# Substitutions in a nanobody against a bacterial antitoxin

The target is the antitoxin component of a bacterial toxin-antitoxin system.

Target sequence: MSDNFTIDNFESIYEAILLIEERFSEVSQAEDFVLSPHGVIMLDSIAMRLQVIGELVKKIKKSDPDIFTNFPNIEWGMIIRLRDIISHHYAVIDHEIIYDICKNHIPALKAAVSEILKK

Starting nanobody, numbered sequentially along the chain: QVQLVESGGGLVQAGGSLRLSCAASRSDFDIYLMGWYRQAPGKQRELVADIRIFGNTRYADSVKGRFTIARDNAKNTAYLQMNSLKPEDTAVYYCNARSITRRSDTLWGQGTQVTVSS

Co-folded model of the target and the binder:
């Protein structure tokens, strides 16, 4: 079912996840994102990676949507929608939402993508 | 003209169950954090539960294990299942919606009374 296009896109998602994890490892609470210039750099970098993930999930949904039905615990549609929200509203997006995503949703996404890629 | 309409309140005996519903009139419901707050006579309004856009939930300690919050984005509706009700759960329950952007106002329903008799 999966082709090179789908696998390549999931590899790119996986790489984006690893970058998010590396940057989030420096963050212990949501306020860390806004209390220092370094925190803001981490927030900006993570938000950019989340947009990349959303765009790639959108591409996969167009070409191979059935793969997502094997992972119903992941809100794939909201991942795509989050990309649109960040793209249009980043200056006002609540940093607590970015923190919540990193803390509570990235681990499950990583597990699903790792399983798809047999890592 | 976003409106939140609560339903499902009423009088119930202790140990009973109720399911509250909060219907929203907006097509962008899926970007709202949905929550339930309650206010008993003479007390401050307090968070009961909320559910975020990816489906993760929070609960007040006093309701954990008894209440379950859910959302159905296709129906623009949030739900609060309240089991094992106690007299101290008696309050007006308010639905709350907050966009994930700081530019949007917080929205409140008009409230629905829940009364738990002992």
């Amino acid at each position: 079912m999966s082709d090179n296009f789908t696998i390549d896109n999931f590899e790119s998602i996986y790489e984006a996840i690893l970058l998010i994890e590396e940057r989030f490892s420096e963050v212990s609470q949501a306020e860390d994102f806004v209390l220092s210039p370094h925190g803001v750099i981490m927030l900006d970098s993570i938000a950019m990676r989340l947009q990349v993930i959303g765009e790639l999930v959108k591409k996969i949904k167009k070409s191979d949507p059935d793969i997502f039905t094997n992972f119903p615990n992941i809100e794939w549609g909201m991942i795509i929608r989050l990309r649109d929200i960040i793209s249009h509203h980043y200056a006002v997006i609540d940093h607590e939402i970015i923190y919540d995503i990193c803390k509570n949703h990235i681990p499950a996404l990583k597990a699903a993508v790792s399983e798809i890629l047999k890592k | 003209q976003v409106q939140l309409v609560e339903s499902g309140g009423g009088l119930v005996q202790a140990g009973g169950s109720l399911r509250l519903s909060c219907a929203a009139s907006r097509s962008d419901f899926d970007i709202y954090l949905m929550g339930w707050y309650r206010q008993a006579p003479g007390k401050q309004r307090e968070l009961v539960a909320d559910i975020r856009i990816f489906g993760n939930t929070r609960y007040a300690d006093s309701v954990k294990g008894r209440f379950t919050i859910a959302r159905d984005n296709a129906k623009n509706t949030a739900y609060l299942q309240m089991n094992s009700l106690k007299p101290e759960d008696t309050a007006v329950y308010y639905c709350n919606a907050r966009s994930i952007t700081r530019r949007s106002d917080t929205l409140w329903g008009q409230g629905t009374q829940v009364t738990v008799s002992s």

All structures and outcomes here come from comparing computed models of the complex, and none has been measured.

## Trial 1: D30W

The binder's D30 is in CDR1, and its contacts are unknown because the starting design has no reliable placement on the target. The predicted verdict on D30W is a loss. The variant cannot be placed either, so there is no structural explanation, and the starting design remains the incumbent.

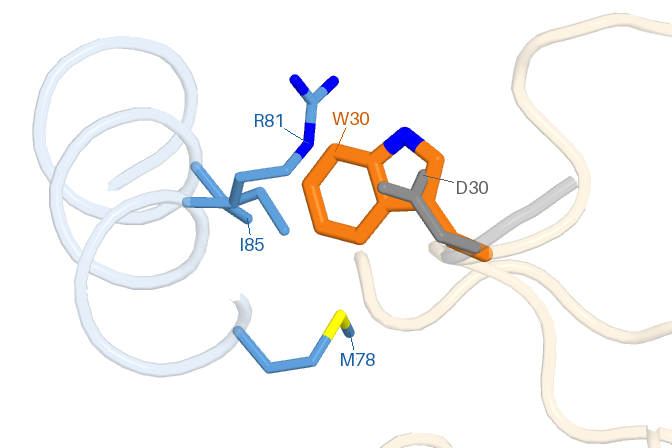
D30W, with the old side chain in gray, the new one in orange and target residues M78, R81 and I85 in blue. Throughout, dashed lines are the polar contacts of just the one model drawn; the text counts only contacts that most of the models share.

## Trial 2: F54V

F54V shrinks an aromatic residue in CDR2 whose partners are likewise unknown. If I had to sum up the prediction in a word, it would be worse. The binding mode stays uncertain, so I cannot say what the valine costs.

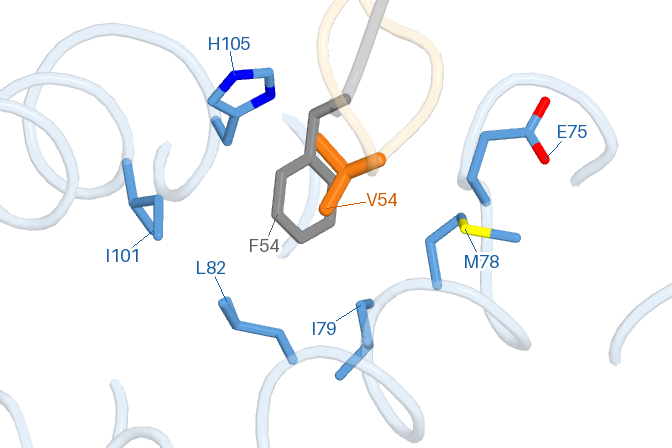
F54V, shown with target residues M78, I79, L82 and I101.

## Trial 3: N56T

N56T replaces a CDR2 asparagine, again with no contacts I can assign. This variant is predicted to be a stronger binder than the incumbent and takes its place. The complex now has a credible pose, with T56 hydrogen bonding to the target's D100 and H105 and resting against D100. Threonine is less flexible than asparagine, which may hold its hydroxyl where these polar partners can use it.

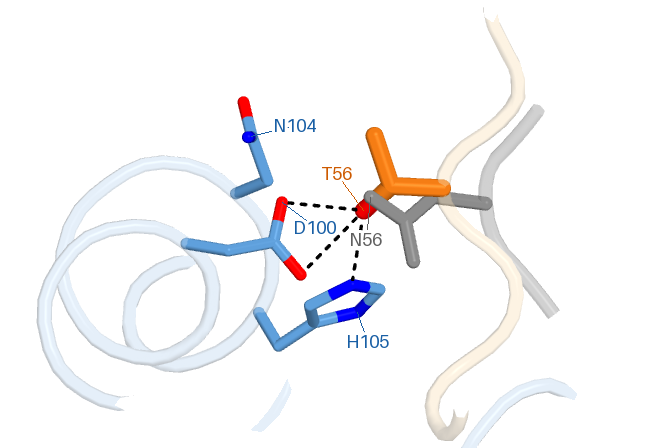
N56T, shown with target residues D100, N104 and H105.

## Trial 4: D30E

In the incumbent, D30 lies against the target's M78 and R81 and forms a salt bridge with R81. The binder with D30E underperforms the incumbent in the prediction. Glutamate keeps the salt bridge and the M78 contact but no longer packs against R81. Charge alone seems insufficient, and the shorter acid probably fits more closely.

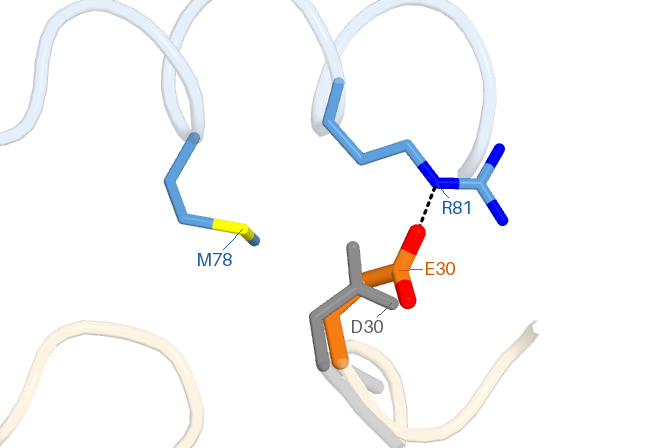
D30E, shown with target residues M78 and R81.

## Trial 5: T101S

T101S removes a methyl group from a CDR3 residue that touches the target's H89. The computed verdict is a large loss. The nanobody no longer settles into a trustworthy pose, so the serine's contacts cannot be read. I suspect that nonpolar contact here helps seat the loop.

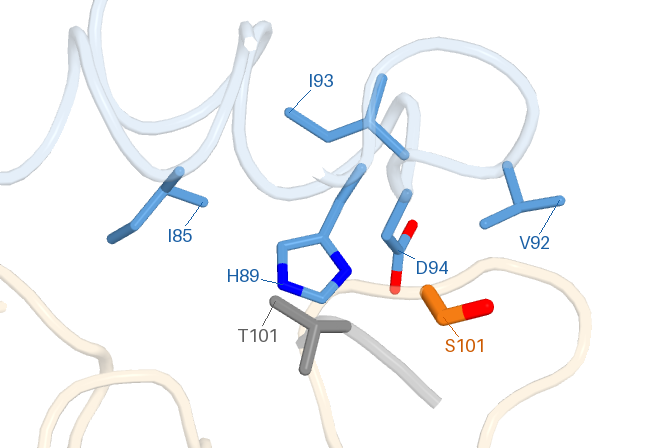
T101S, shown with target residues I85, H89, V92 and I93.

## Trial 6: F54L

F54L changes a ring that now nestles among the target's E75, M78, I79, L82, I101 and H105. Summed up briefly, the prediction is much worse. With leucine the placement becomes uncertain. It is still hydrophobic, but it probably cannot cover this largely nonpolar patch as phenylalanine does.

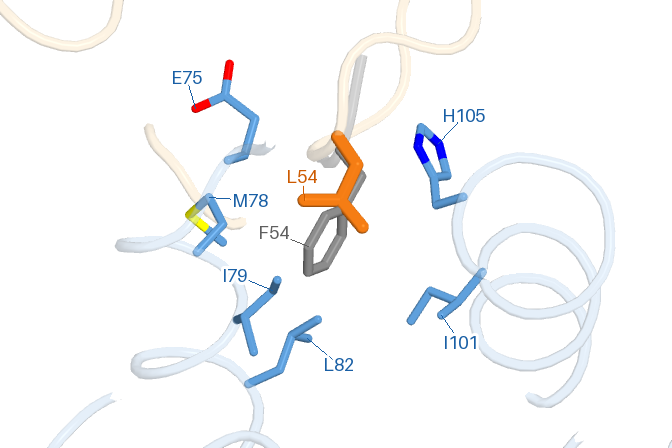
F54L, shown with target residues M78, L82, I101 and H105.

## Trial 7: T101R

T101R puts a long, charged side chain where threonine meets the target's H89. This variant is expected to be a weaker binder than the incumbent. Its pose is unreliable too, although the penalty is smaller than with serine. Arginine's methylenes may offer some nonpolar surface while its charged tip suits the site poorly.

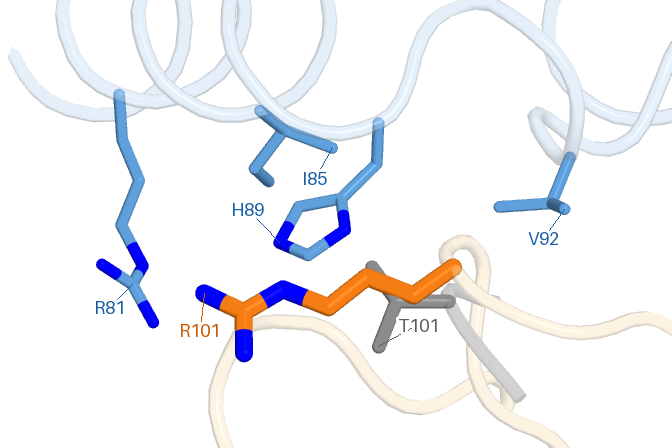
T101R, shown with target residues R81, I85, H89 and V92.

## Trial 8: F54I

F54I puts a beta-branched side chain in place of the ring that contacts the target's M78, L82, I101 and their neighbours. In the model, this binder falls far short of the incumbent. The defined pose disappears, as with leucine, which suggests that size and flat shape matter here beyond hydrophobicity.

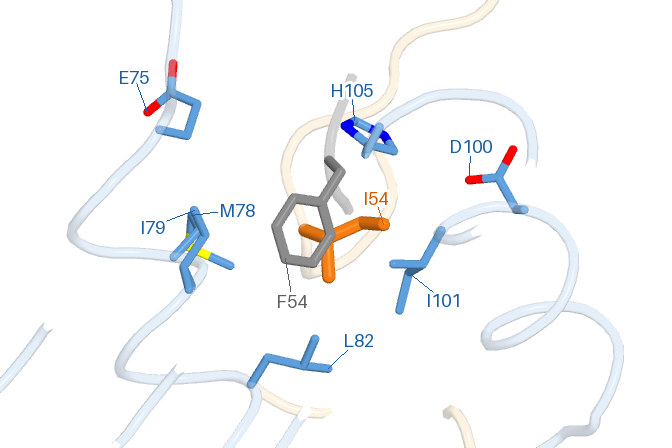
F54I, shown with target residues M78, I79, L82 and I101.

## Trial 9: T101L

T101L exchanges the threonine beside the target's H89 for a larger, purely nonpolar residue. The predicted verdict is a gain, and N56T+T101L becomes the incumbent. Leucine keeps H89 and also reaches the target's V92 and I93. Next door, the binder's R102 gains a hydrogen bond to the backbone of target I93 and packs against D94. Hydrophobic bulk probably settles CDR3 onto this target loop in a way that serine and arginine cannot.

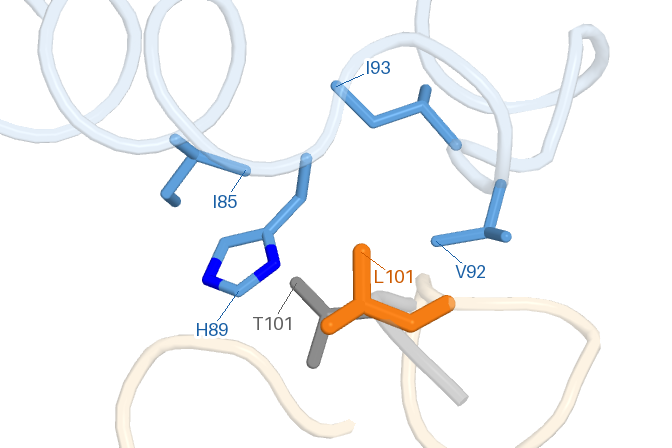
T101L, shown with target residues H89, V92 and I93.

## Trial 10: R52Y

The binder's R52, in CDR2, leans on the target's D100 without forming a salt bridge. In a word, the prediction for R52Y is better, and the substitution is carried forward. Tyrosine keeps D100 and adds the target's I97, where a ring plausibly makes a better partner than a charged chain.

Elsewhere, the binder's L33 meets target I97, its R98 forms a salt bridge with target E96, and its R102 touches target V92. Meanwhile L101 loses its contacts with V92 and I93, and R102 its hydrogen bond to I93, so the gain may reflect the whole rearrangement.

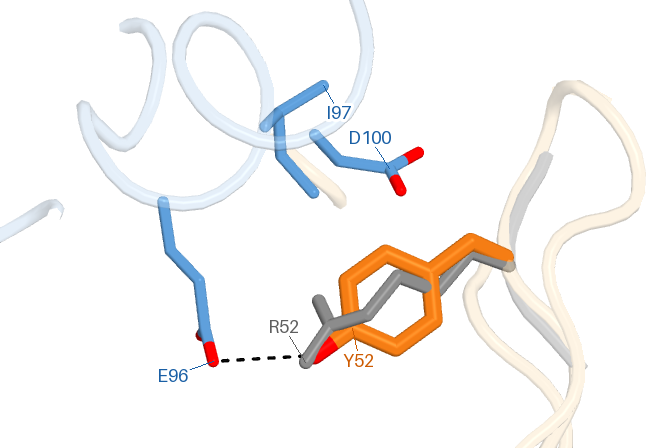
R52Y, shown with target residues E96, I97 and D100.

## Trial 11: G55T

G55T adds a side chain to a CDR2 glycine that only grazes the target's H105. This variant is predicted to be a far weaker binder than the incumbent. Threonine just brushes the target's E75, and the binder's T56 picks up packing against target D100. These contacts do not explain the loss, though the loop may need a backbone conformation that favors glycine.

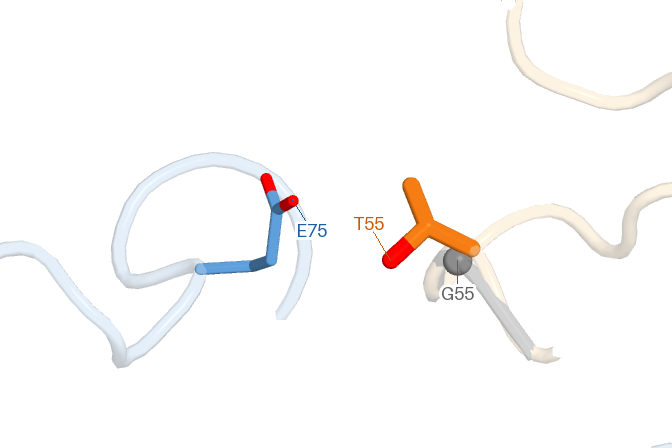
G55T, shown with target residue E75.

## Trial 12: I100L

The binder's I100, in CDR3, sits against the target's I85 and I97 and makes a main-chain hydrogen bond with the backbone of D94. With I100L, the modelled binder trails the incumbent by a wide margin. Leucine keeps all of this and adds target I93, while the binder's T56 gains packing on target D100 and its L33 loses target I97. The altered branching may disturb the fit around I97, but the contacts hardly account for so large a drop.

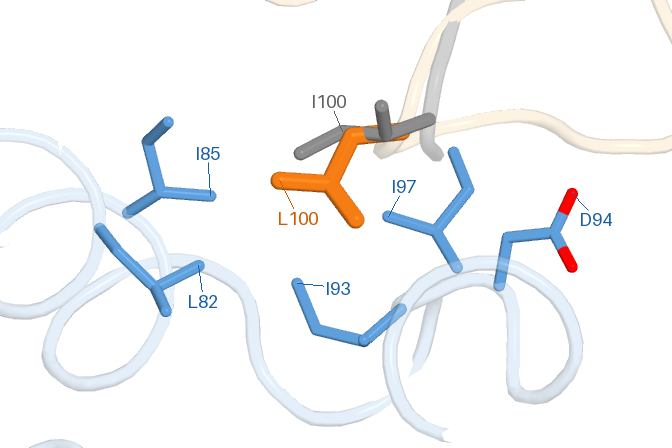
I100L, shown with target residues I85, I93, D94 and I97.

## Trial 13: L33I

L33I moves the branch point of a CDR1 side chain that touches the target's I97. The computed verdict is a gain, so the incumbent is now L33I+R52Y+N56T+T101L. Isoleucine still touches I97, while the binder's L101 regains target V92 and I93 and its R102 packs against target D94. The benefit may therefore be indirect, through better seating of CDR3.

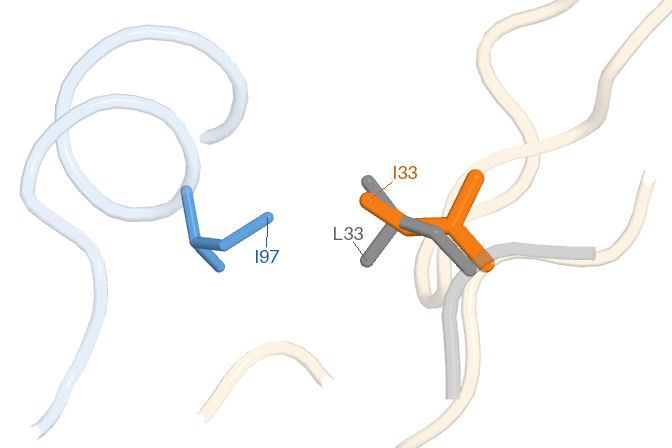
L33I, shown with target residue I97.

## Trial 14: I100L

I100L returns with isoleucine now at binder position 33, and I100 still contacts the target's I85, I97 and D94 backbone. My short summary of the prediction is much worse. Leucine preserves these contacts, so they do not reveal the cause. A large loss in both backgrounds suggests that isoleucine's shape or backbone preference matters, more than the L33 contact lost earlier.

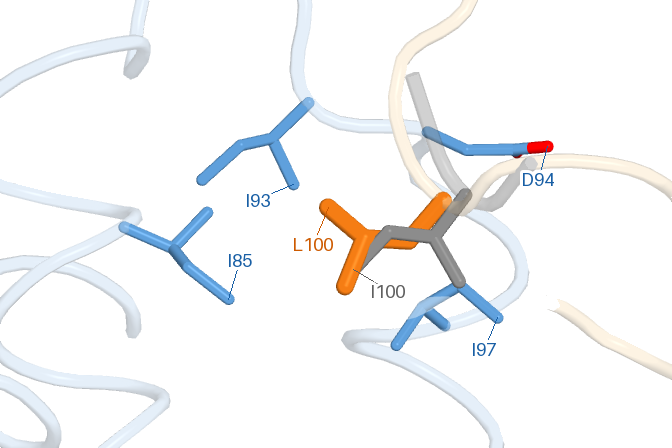
I100L, shown with the target's I85, I93, D94 and I97.

## Trial 15: F54L

F54L is also repeated on the current incumbent, where the ring still contacts the target's E75, M78, I79, L82, I101 and H105. The variant is a weaker binder than the incumbent in the prediction. This time the pose holds, with leucine keeping M78, I101 and H105 but losing E75, I79 and L82. The binder's I53 also comes off target I97. This supports the idea that leucine underfills the site.

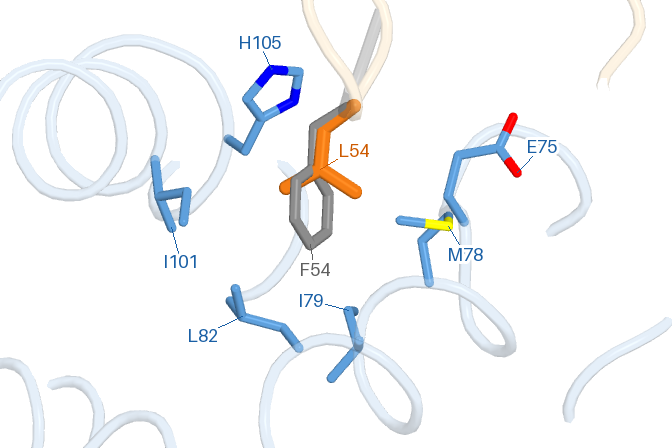
F54L, shown with target residues E75, M78, I79, L82, I101 and H105.

## Trial 16: R98Y

R98Y replaces the CDR3 arginine that forms a salt bridge with the target's E96. The resulting binder is predicted to underperform the incumbent. Tyrosine makes only glancing contact with the target's D94, which is probably poor compensation for the lost charge pair.

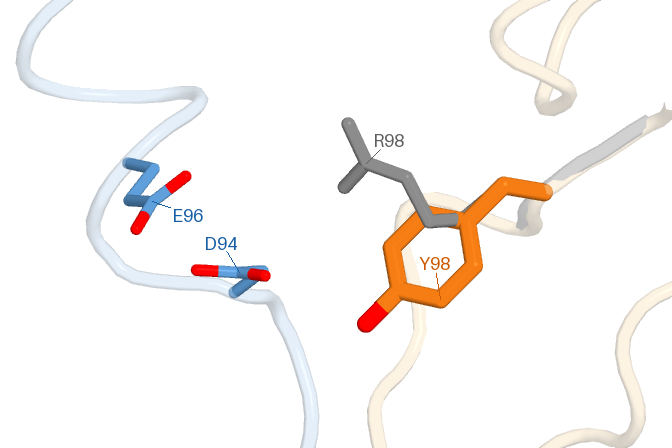
R98Y, shown with target residues D94 and E96.

## Trial 17: I53L

The binder's I53, in CDR2, spans the target's M78 and I97. The modelled verdict on I53L is a loss. Leucine holds M78 but gives up I97, and the binder's D30 loses its own contact with M78. Isoleucine's branching seems better shaped to reach both target residues at once.

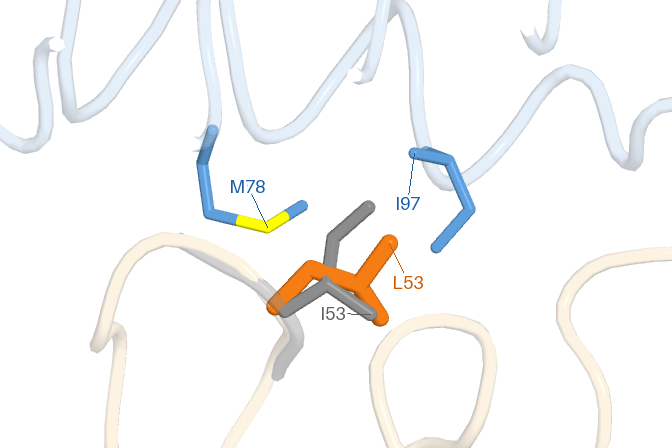
I53L, shown with target residues M78 and I97.

## Trial 18: F54Y

F54Y adds a hydroxyl to the ring lying among the target's E75, M78, I79, L82, I101 and H105. In two words, the prediction is far worse. Tyrosine hydrogen bonds to the backbone of M78 and keeps much of the packing, but loses E75 and L82. Accommodating the hydroxyl probably shifts the ring and carries a desolvation cost that the new bond does not repay.

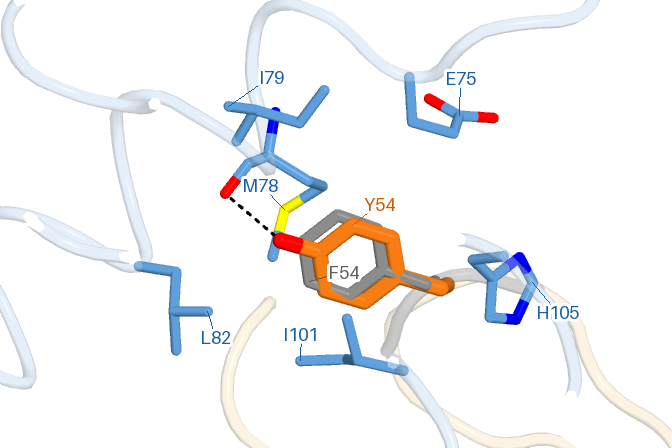
F54Y, shown with target residues E75, M78, L82 and I101.

## The final design: L33I+R52Y+N56T+T101L

The best design is the incumbent from trial 13, which has a confidently modelled interface and is predicted to bind far better than the start.

Final sequence: QVQLVESGGGLVQAGGSLRLSCAASRSDFDIYIMGWYRQAPGKQRELVADIYIFGTTRYADSVKGRFTIARDNAKNTAYLQMNSLKPEDTAVYYCNARSILRRSDTLWGQGTQVTVSS

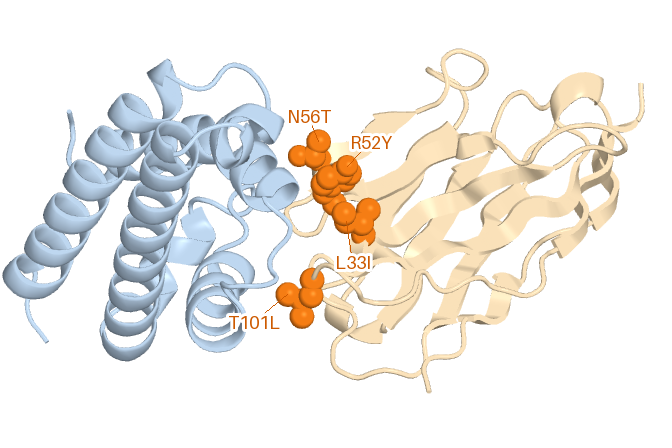
The final complex, with the target in pale blue, the binder in pale orange and the side chains from L33I+R52Y+N56T+T101L as orange spheres.

## What this target wants from a binder

The predictions favor closely fitted hydrophobic side chains against the target's helices. Binder position 54 does best with phenylalanine, in the patch around target M78, I79, L82 and I101. The target's I97 gathers the binder's I33, Y52, I53 and I100, while target I85 meets the binder's I31 and I100. Isoleucine is preferred over leucine at 33, 53 and especially 100.

Along the target's loop, the models favor a sizeable nonpolar residue at binder position 101, with leucine covering target H89, V92 and I93. The binder's I100 and R102 pair their backbones with target D94 and V92 respectively, and R102 also hydrogen bonds to the backbone of A91 and I93. Binder positions 31 and 102 are not varied, so their preferences are untested.

The favored polar partners are a short acid at binder position 30 for target R81, arginine at 98 for target E96, and threonine at 56 for target D100 and H105. In the final model, the binder's Y52 also hydrogen bonds to E96.

The predictions argue against aliphatic residues or tyrosine at 54, threonine in place of G55, serine or arginine at 101, larger residues at 30, and trading the charge at 98 for a ring. An added contact or hydrogen bond does not ensure better predicted binding, and even swapping one isomer for another can be costly.